Side-chain replacements in a nanobody against a Streptomyces XRE family regulator

A protein surface that mixes hydrocarbon, charged groups and exposed backbone poses a difficult chemical problem, because a binder must cover the nonpolar parts while compensating the polar ones for the water they lose. The site examined here, on an XRE family transcriptional regulator from Streptomyces, was such a surface, assembled from helices, strands and loops. All structures and binding outcomes below were computed, and none was tested by experiment.

The target sequence was: MELAQEVGERLRRLRQGCGLSLSELARRSGVGKGTLSELETGRRNPTLETLYALTTALEAPLSTVVGPAPVQGAAVHAVLTDRVQDAAAVSEVYRIRIQSGAVQRSAAHVPGTEEHLLVFSGTARVGPASAPFEVSPGGHARWAADVPHQYEAVGRDVEGLLVVRYPVE

The starting binder, a nanobody, was: EVQLVESGGGLVQAGGSLRLSCAASGFEVEFLSMYWYRQAPGKQRVVVASINIFGIIAYSNSVKGRFTISRDNAKNTVYLQMNSLKPEDTAVYYCARSFGFSRRRPDHWGQGTQVTVSS

Modelled complex:
């Protein structure tokens, strides 16, 4: 309830600040107008997938609508821990857990977006959906996130740090 | 519904300063990327300064160190402070906006304000 209310208020303020109606954002994002209305009023719990659809349509980083509270997707539990910005990019830092038994699939982010993963424990299978690869504990990987990509735990849950880097230019 | 209205242009001697203003309506300037472009006679319109939704600022090399972009969210207004003006800064200056934090082709433009720098 508190997460849904906070995200909903941020989403509504972002949409209205951009000068968009519910219908216009629904059309741009592919999220149903009824779902969007429920999200904005806090009557629906947000999922990671739906929030990315909306923020991608607004060409804004996920961090514009998520705060410090965890957000859950199909397999990924994500907590925003930092946002770093400079003239070249906005980088969001997430502590993530990849839950075994499911695959987190992500649509392409805005052009030029890259993701980095540092694995603390477990073995992750990550990267472009067409060619995912494994990352062992202590390992680091970087992949293009402006194509469909995915996250999966091999065997047991993965704990790690994910950086999503959105280019400004 | 969306409007951008530039003001503050005029005639100034080389070495002088001007401050341009862009009053916005139909949206809030803090939620979009805002730009100043200029178009010199016979030239293409080019970006000179930008500020995105996170406050990240960029300048073209020709104005870096002399021009400063800023915004006042309470007044819904974007500014361009132009110092140490040169005759080559003579142009029509346009305020523009685009979605997102990445530099993209603007979707709305103001009418422009003339800046003329005499030697």
């Amino acid at each position: 309830m508190e997460l849904a209310q906070e995200v909903g208020e941020r989403l509504r303020r972002l949409r209205q600040g951009c000068g968009l109606s519910l219908s216009e954002l629904a059309r741009r994002s592919g999220v149903g107008k009824g779902t969007l209305s429920e999200l904005e009023t806090g009557r629906r719990n947000p999922t990671l997938e739906t929030l990315y659809a909306l923020t991608t349509a607004l060409e804004a980083p996920l961090s514009t609508v998520v705060g410090p509270a965890p957000v859950q997707g199909a397999a990924v539990h994500a907590v925003l821990t930092d946002r770093v910005q400079d003239a070249a990019a906005v980088s969001e830092v997430y502590r993530i857990r990849i839950q075994s038994g499911a695959v987190q699939r992500s649509a392409a982010h805005v052009p030029g977006t890259e993701e980095h993963l540092l694995v603390f424990s477990g073995t992750a299978r990550v990267g472009p959906a067409s060619a995912p690869f494994e990352v062992s504990p202590g390992g680091h990987a970087r992949w293009a996130a402006d194509v469909p990509h995915q996250y999966e735990a091999v065997g047991r849950d993965v704990e790690g740090l994910l950086v999503v880097r959105y280019p400004v230019e | 519904e969306v409007q951008l209205v530039e003001s503050g242009g005029g005639l100034v001697q080389a070495g002088g300063s001007l401050r341009l203003s862009c009053a916005a309506s139909g949206f809030e300037v803090e939620f979009l990327s805002m730009y100043w472009y200029r178009q010199a006679p016979g030239k293409q319109r080019v970006v000179v300064a930008s500020i995105n939704i996170f406050g990240i600022i960029a300048y073209s090399n020709s104005v870096k160190g002399r021009f400063t972009i800023s915004r006042d969210n309470a007044k819904n207004t974007v500014y361009l402070q132009m110092n140490s003006l040169k005759p080559e800064d003579t142009a029509v200056y346009y305020c523009a906006r685009s979605f997102g934090f990445s530099r993209r082709r603007p979707d709305h433009w103001g009418q422009g304000t003339q800046v003329t720098v005499s030697s």

Residues were numbered sequentially along each chain, without an antibody numbering scheme. Each round was compared with the parent sequence, the best design at that point.

Round 1 combined F99→W and F101→G in the binder's CDR3 loop. F99 had rested against target residues C18, L20, R28 and E59, while F101 had covered target E59, A60, P61, Y166 and V168 and shared a backbone hydrogen bond with E59. The pair was predicted to be strongly detrimental. No reliable bound structure emerged, and the effect of enlarging one side chain could not be separated from that of deleting the other.

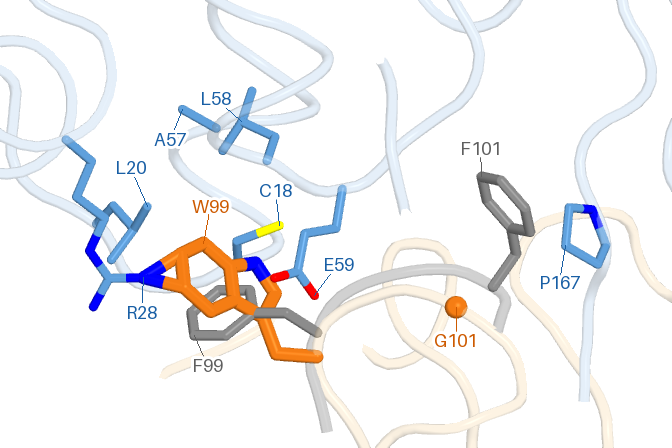
Binder replacements F99→W and F101→G near target C18, L20, R28 and E59, with old side chains in gray, new ones in orange and target residues in blue. Only one of the repeated predictions is pictured each time, with dashes for its possible hydrogen bonds; the description keeps to bonds found in a majority of the models.

Round 2 made the single binder replacement F99→L, removing the ring that lay against target C18, L20, R28 and E59. With leucine introduced, the modelled binder became neither appreciably tighter nor weaker, and F99 was retained. Leucine reached only target C18 and E59, which suggested that a smaller nonpolar group could supply most of the useful packing.

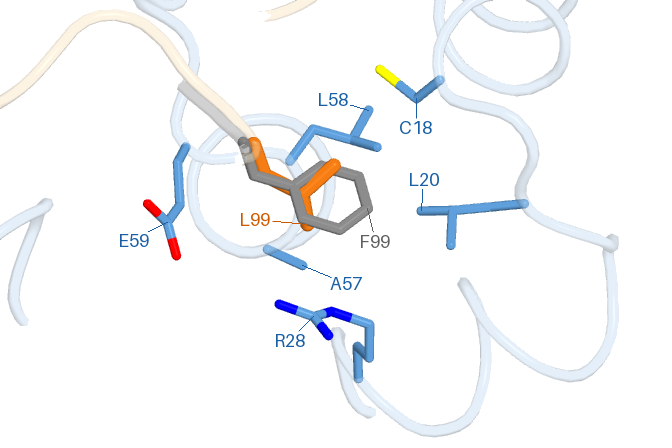
Binder replacement F99→L beside target C18, L20, R28 and E59.

Round 3 introduced I53→M in CDR2, where isoleucine had only grazed target A60 and T64. With this replacement the target was expected to be held far more tightly, and the variant became the parent sequence. Methionine settled against target T64, perhaps because its longer, unbranched chain fitted more easily. Elsewhere, binder E28 gained a salt bridge to target R13 and binder R104 lost its packing against target E59, so the benefit may not have been wholly local.

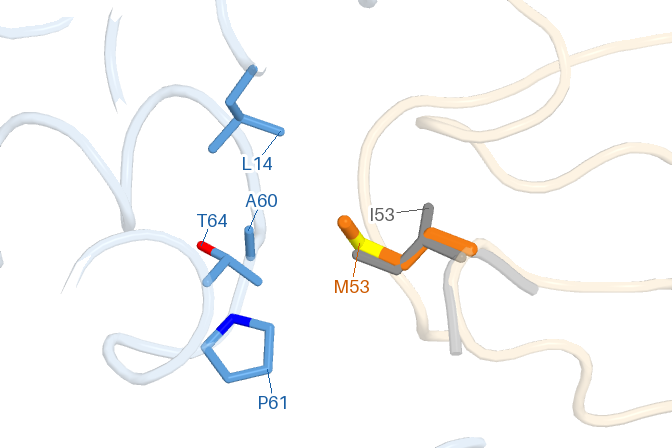
Binder replacement I53→M beside target L14, A60, P61 and T64.

Round 4 paired F99→V with F101→W, altering the binder rings that covered the target's C18 and L20 patch and its P61 and Y166 patch, respectively. In predicted binding, the variant was severely impaired. It could not be placed on the target with confidence. Valine may have been too short or tryptophan too bulky, but neither was tested alone.

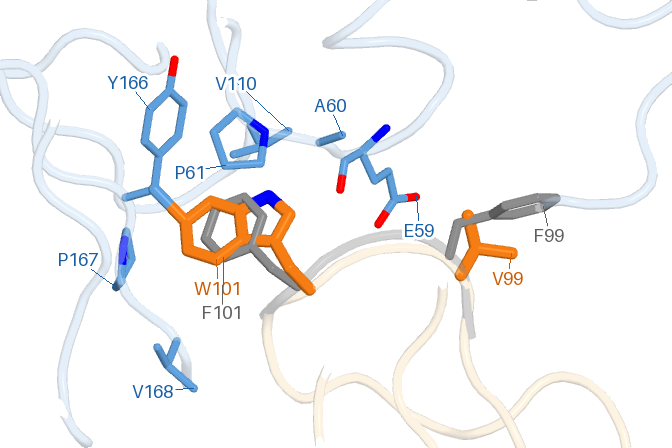
Binder replacements F101→W and F99→V with target E59, P61, Y166 and V168.

Round 5 tested R103→H in CDR3. In the parent sequence, this arginine formed a backbone hydrogen bond with target V168 and a salt bridge with target E169. The prediction was a much worse binder. Histidine lay against E169 and bonded to its backbone, but the salt bridge was gone, probably because histidine is shorter and mostly uncharged at neutral pH.

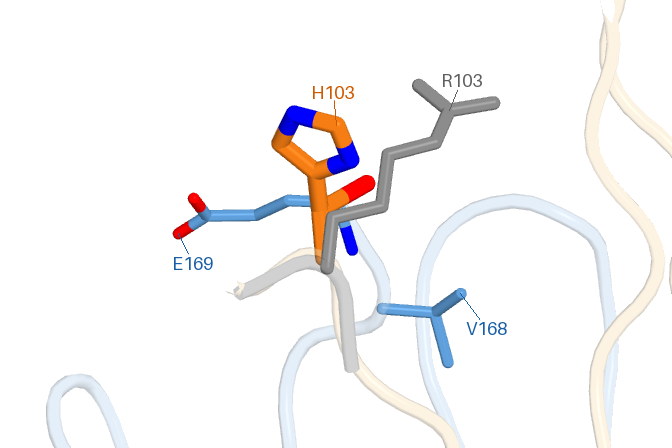
Binder replacement R103→H beside target V168 and E169.

Round 6 applied R103→M to the same binder arginine, the partner of target V168 and E169. The computed call was far worse. Methionine leaned on E169 without forming either polar interaction, and binder R104 regained its packing against target E59. A long, flexible chain without a charge was apparently a poor substitute for arginine.

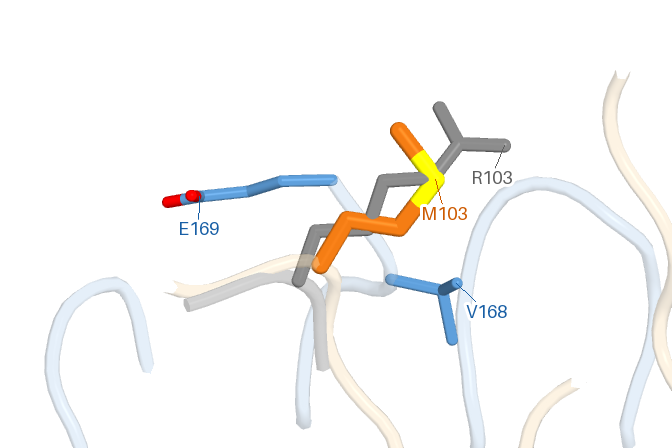
Binder replacement R103→M beside target V168 and E169.

Round 7 joined M53→I to R104→S in the binder. M53 had touched target T64, while R104 had formed a salt bridge with target E59 and rested on target P111. The modelled verdict was strongly detrimental. No dependable complex was obtained. Reversing the replacement from round 3 probably contributed, although this pair could not apportion the loss.

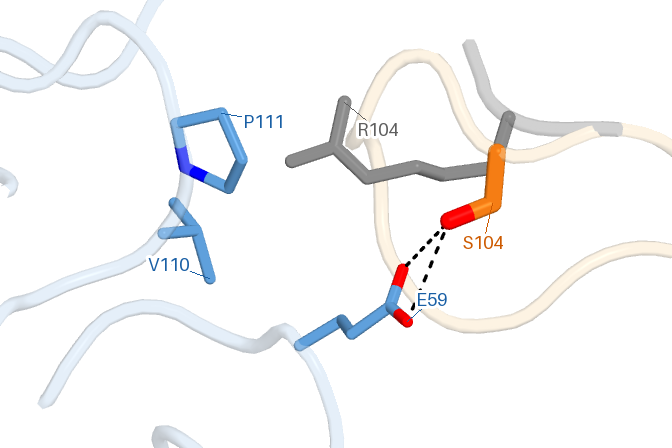
Binder replacement R104→S, one member of the pair, near target E59, V110 and P111.

Round 8 examined R104→S alone, keeping binder M53 while removing the arginine that met target E59 and P111. Once serine was introduced, the nanobody became a weaker binder in the prediction. Serine still formed a hydrogen bond to E59, but a neutral hydroxyl presumably suited the carboxylate less well than a positive charge. The loss was smaller than in round 7, consistent with a benefit from M53.

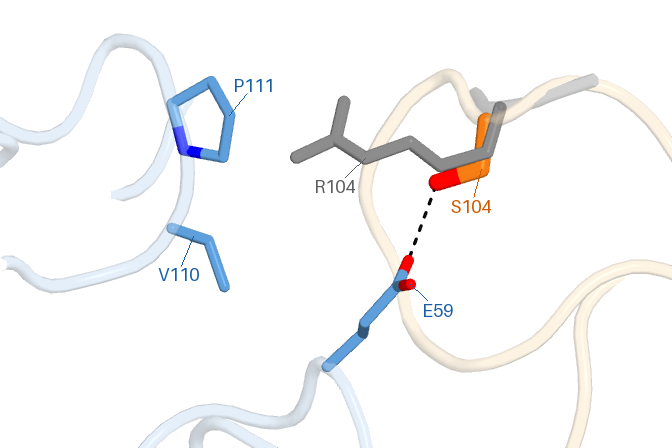
Binder replacement R104→S near target E59, V110 and P111.

Round 9 made R97→S at the base of CDR3, where arginine had only brushed target C18. Were it adopted, the target was expected to be held far more weakly. The bound arrangement was uncertain, and so marginal a contact did not explain the loss. R97 may instead have supported the shape of the binder's own loop.

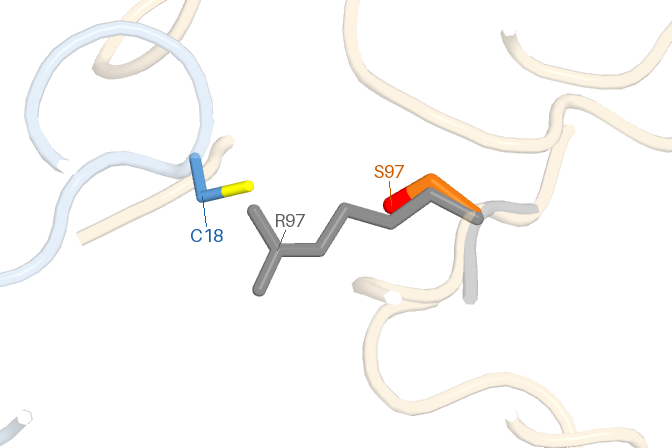
Binder replacement R97→S near target C18, with the variant laid onto the pose of the parent sequence.

Round 10 tested F101→G alone, deleting the binder ring that spanned target E59, A60, P61, Y166 and V168. Predicted binding was greatly impaired, and the model settled on no clear orientation. Glycine probably left the nonpolar patch uncovered while making CDR3 more flexible. This replacement might therefore have sufficed to cause the loss in round 1.

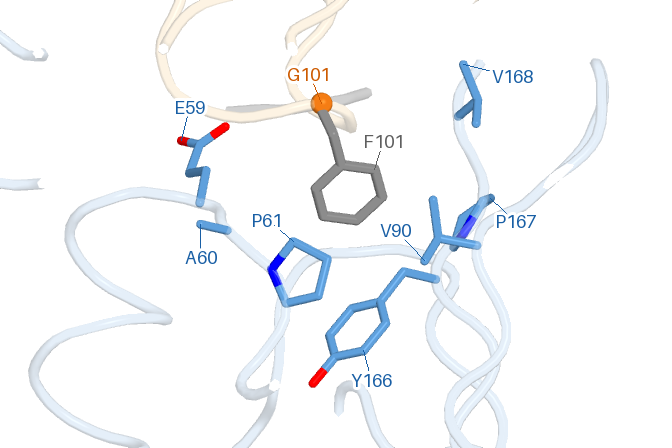
Binder replacement F101→G among target E59, P61, V90, Y166 and V168.

Round 11 introduced L32→Y in CDR1, where leucine had rested against target C18. The computed result was a far worse binder. There was no trustworthy structure to inspect, but the larger, rigid ring and its hydroxyl may have been difficult to accommodate beside the cysteine.

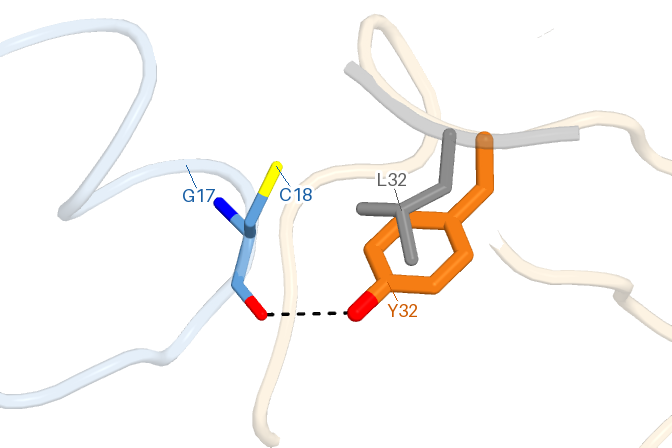
Binder replacement L32→Y beside target G17 and C18.

Round 12 made I56→G in CDR2, removing a side chain that lay across target Q85, D86, A87 and V168. The predicted call was worse. Glycine kept only a faint contact with Q85. Binder N52 gained a hydrogen bond to that glutamine and binder R104 packed against target E59, but these gains apparently did not repay the loss of buried hydrocarbon.

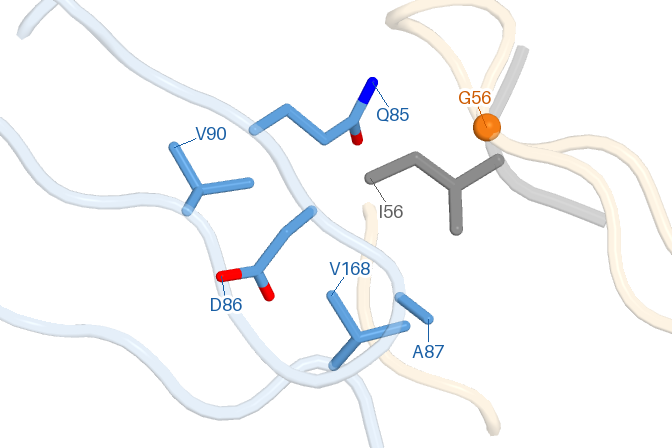
Binder replacement I56→G beside target Q85, D86, A87 and V168.

Round 13 tested R103→G, again changing the binder residue that bonded to the backbone of target V168 and paired with target E169. The replacement was computed to be highly detrimental. Glycine held no persistent contact with the target. Together with the histidine and methionine variants, this suggested that the position benefited from both the reach and the charge of arginine.

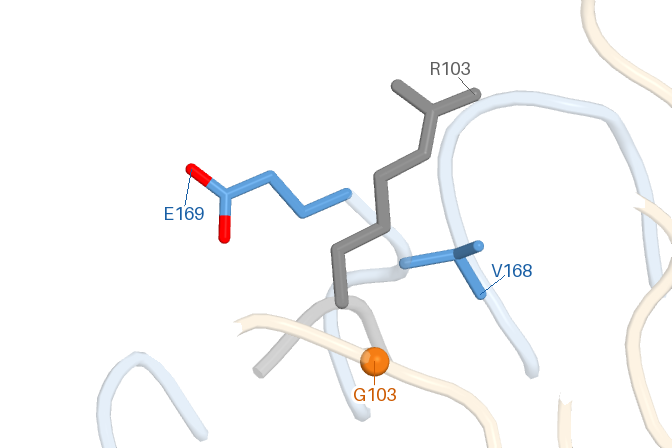
Binder replacement R103→G beside target V168 and E169.

Round 14 combined F101→P and S102→R in CDR3. F101 had covered the target patch around P61 and Y166 and bonded to the backbone of target E59, while S102 had touched target V168. With both introduced, the nanobody became a tighter binder in the model, and this variant became the parent sequence. Proline touched only target P61, whereas the new arginine lay along target P167 and V168 and formed hydrogen bonds to the backbone of target P111 and E169. Those contacts may have offset the missing ring, and proline, unlike glycine, may have stiffened the loop. Neither replacement could be credited separately.

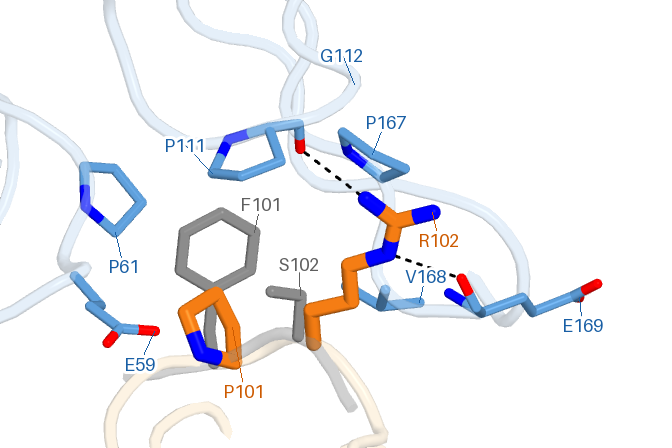
Binder replacements F101→P and S102→R with target P61, P111, P167, V168 and E169.

Round 15 paired F27→D in CDR1 with F99→W in CDR3. Both binder phenylalanines had touched target C18, and F99 also met target L20, R28 and E59. Were the pair adopted, the target was predicted to be held much more weakly. No convincing complex was found. A carboxylate in nonpolar surroundings or an oversized indole could have been responsible.

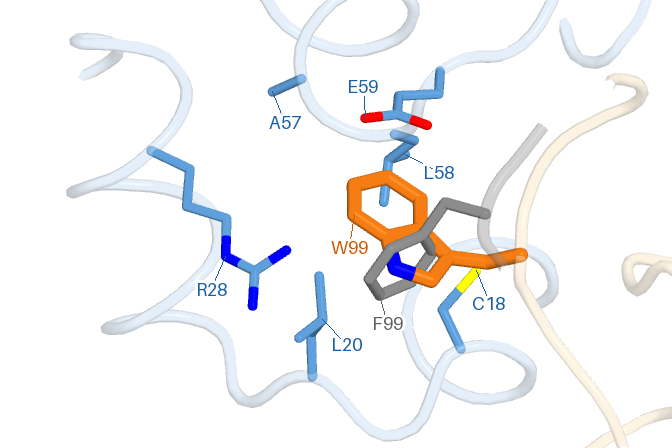
Binder replacement F99→W, one member of the pair, beside target C18, L20, R28 and E59.

Round 16 combined the binder replacements M53→T and F99→D. In this parent sequence M53 only skimmed target L14, A60 and T64, while F99 still covered target C18, L20, R28 and E59. Modelled binding was severely impaired, and the binder's placement was unresolved. Aspartate would probably have lost nonpolar packing and brought a negative charge near target E59, although the shorter, polar threonine may also have contributed.

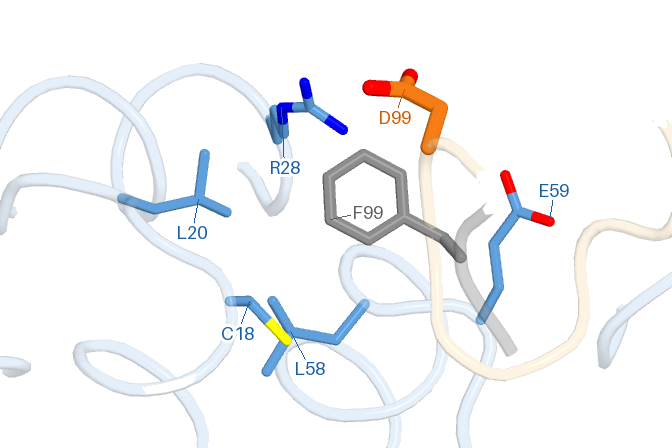
Binder replacement F99→D near target C18, L20, R28 and E59, with the variant laid onto the pose of the parent sequence.

Round 17 made P101→L, replacing the binder proline whose only contact was target P61. The prediction was a better binder, and the replacement was kept. Leucine reached target P61, V90, Y166 and V168 and restored the backbone hydrogen bond with target E59. Binder G100 gained a backbone hydrogen bond with target L58, and binder R103 recovered its salt bridge with target E169, although binder R102 lost its contacts with target P111 and P167. Leucine probably helped by covering the nonpolar patch and by providing the backbone NH that proline lacks.

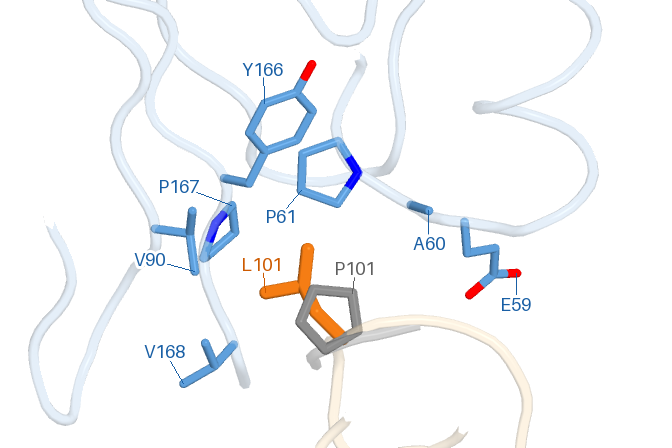
Binder replacement P101→L among target E59, P61, V90, Y166 and V168.

The best design overall came from round 17 and differed from the start by I53→M, F101→L and S102→R. It was predicted to bind far better than the starting nanobody, and its interface was modelled with confidence.

Its sequence was: EVQLVESGGGLVQAGGSLRLSCAASGFEVEFLSMYWYRQAPGKQRVVVASINMFGIIAYSNSVKGRFTISRDNAKNTVYLQMNSLKPEDTAVYYCARSFGLRRRRPDHWGQGTQVTVSS

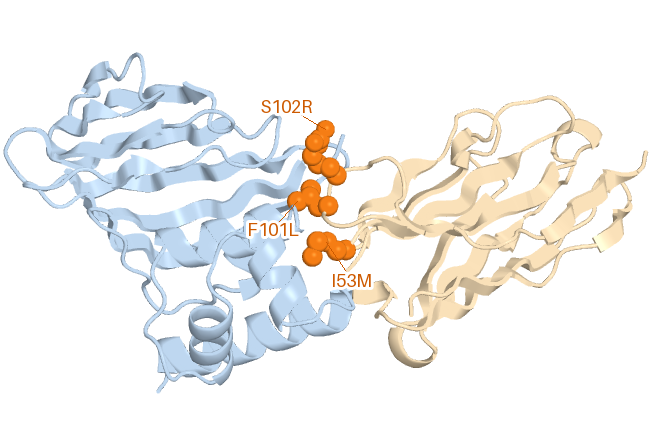
The whole final complex, with the target in pale blue, the binder in pale orange and the side chains that differ from the start as orange spheres.

Taken together, the predictions favored a binder with a nonpolar center and a positively charged flank. At binder position 99, phenylalanine and leucine served about equally beside target C18. At position 101, leucine suited the target patch of P61, V90, Y166 and V168 better than proline, although it was never compared directly with phenylalanine. In CDR2, methionine was preferred to isoleucine at 53, and isoleucine to glycine at 56. Binder E28 and F31 against the target helix around G17, and binder F54 between target P61 and Q85, also formed part of the interface but were never varied.

On the flank, the predictions favored arginine at binder positions 103 and 104, facing target E169 and E59, and also at 97 despite its slight contact. Arginine at 102 belonged to the best design but was introduced only in a pair. The models argued against glycine at 56, 101 or 103, tyrosine at 32, and loss of the charge at 97, 103 or 104. Tryptophan at 99 or 101, valine at 99, aspartate at 27 or 99 and threonine at 53 appeared only in unfavorable pairs, so the case for avoiding each was less certain.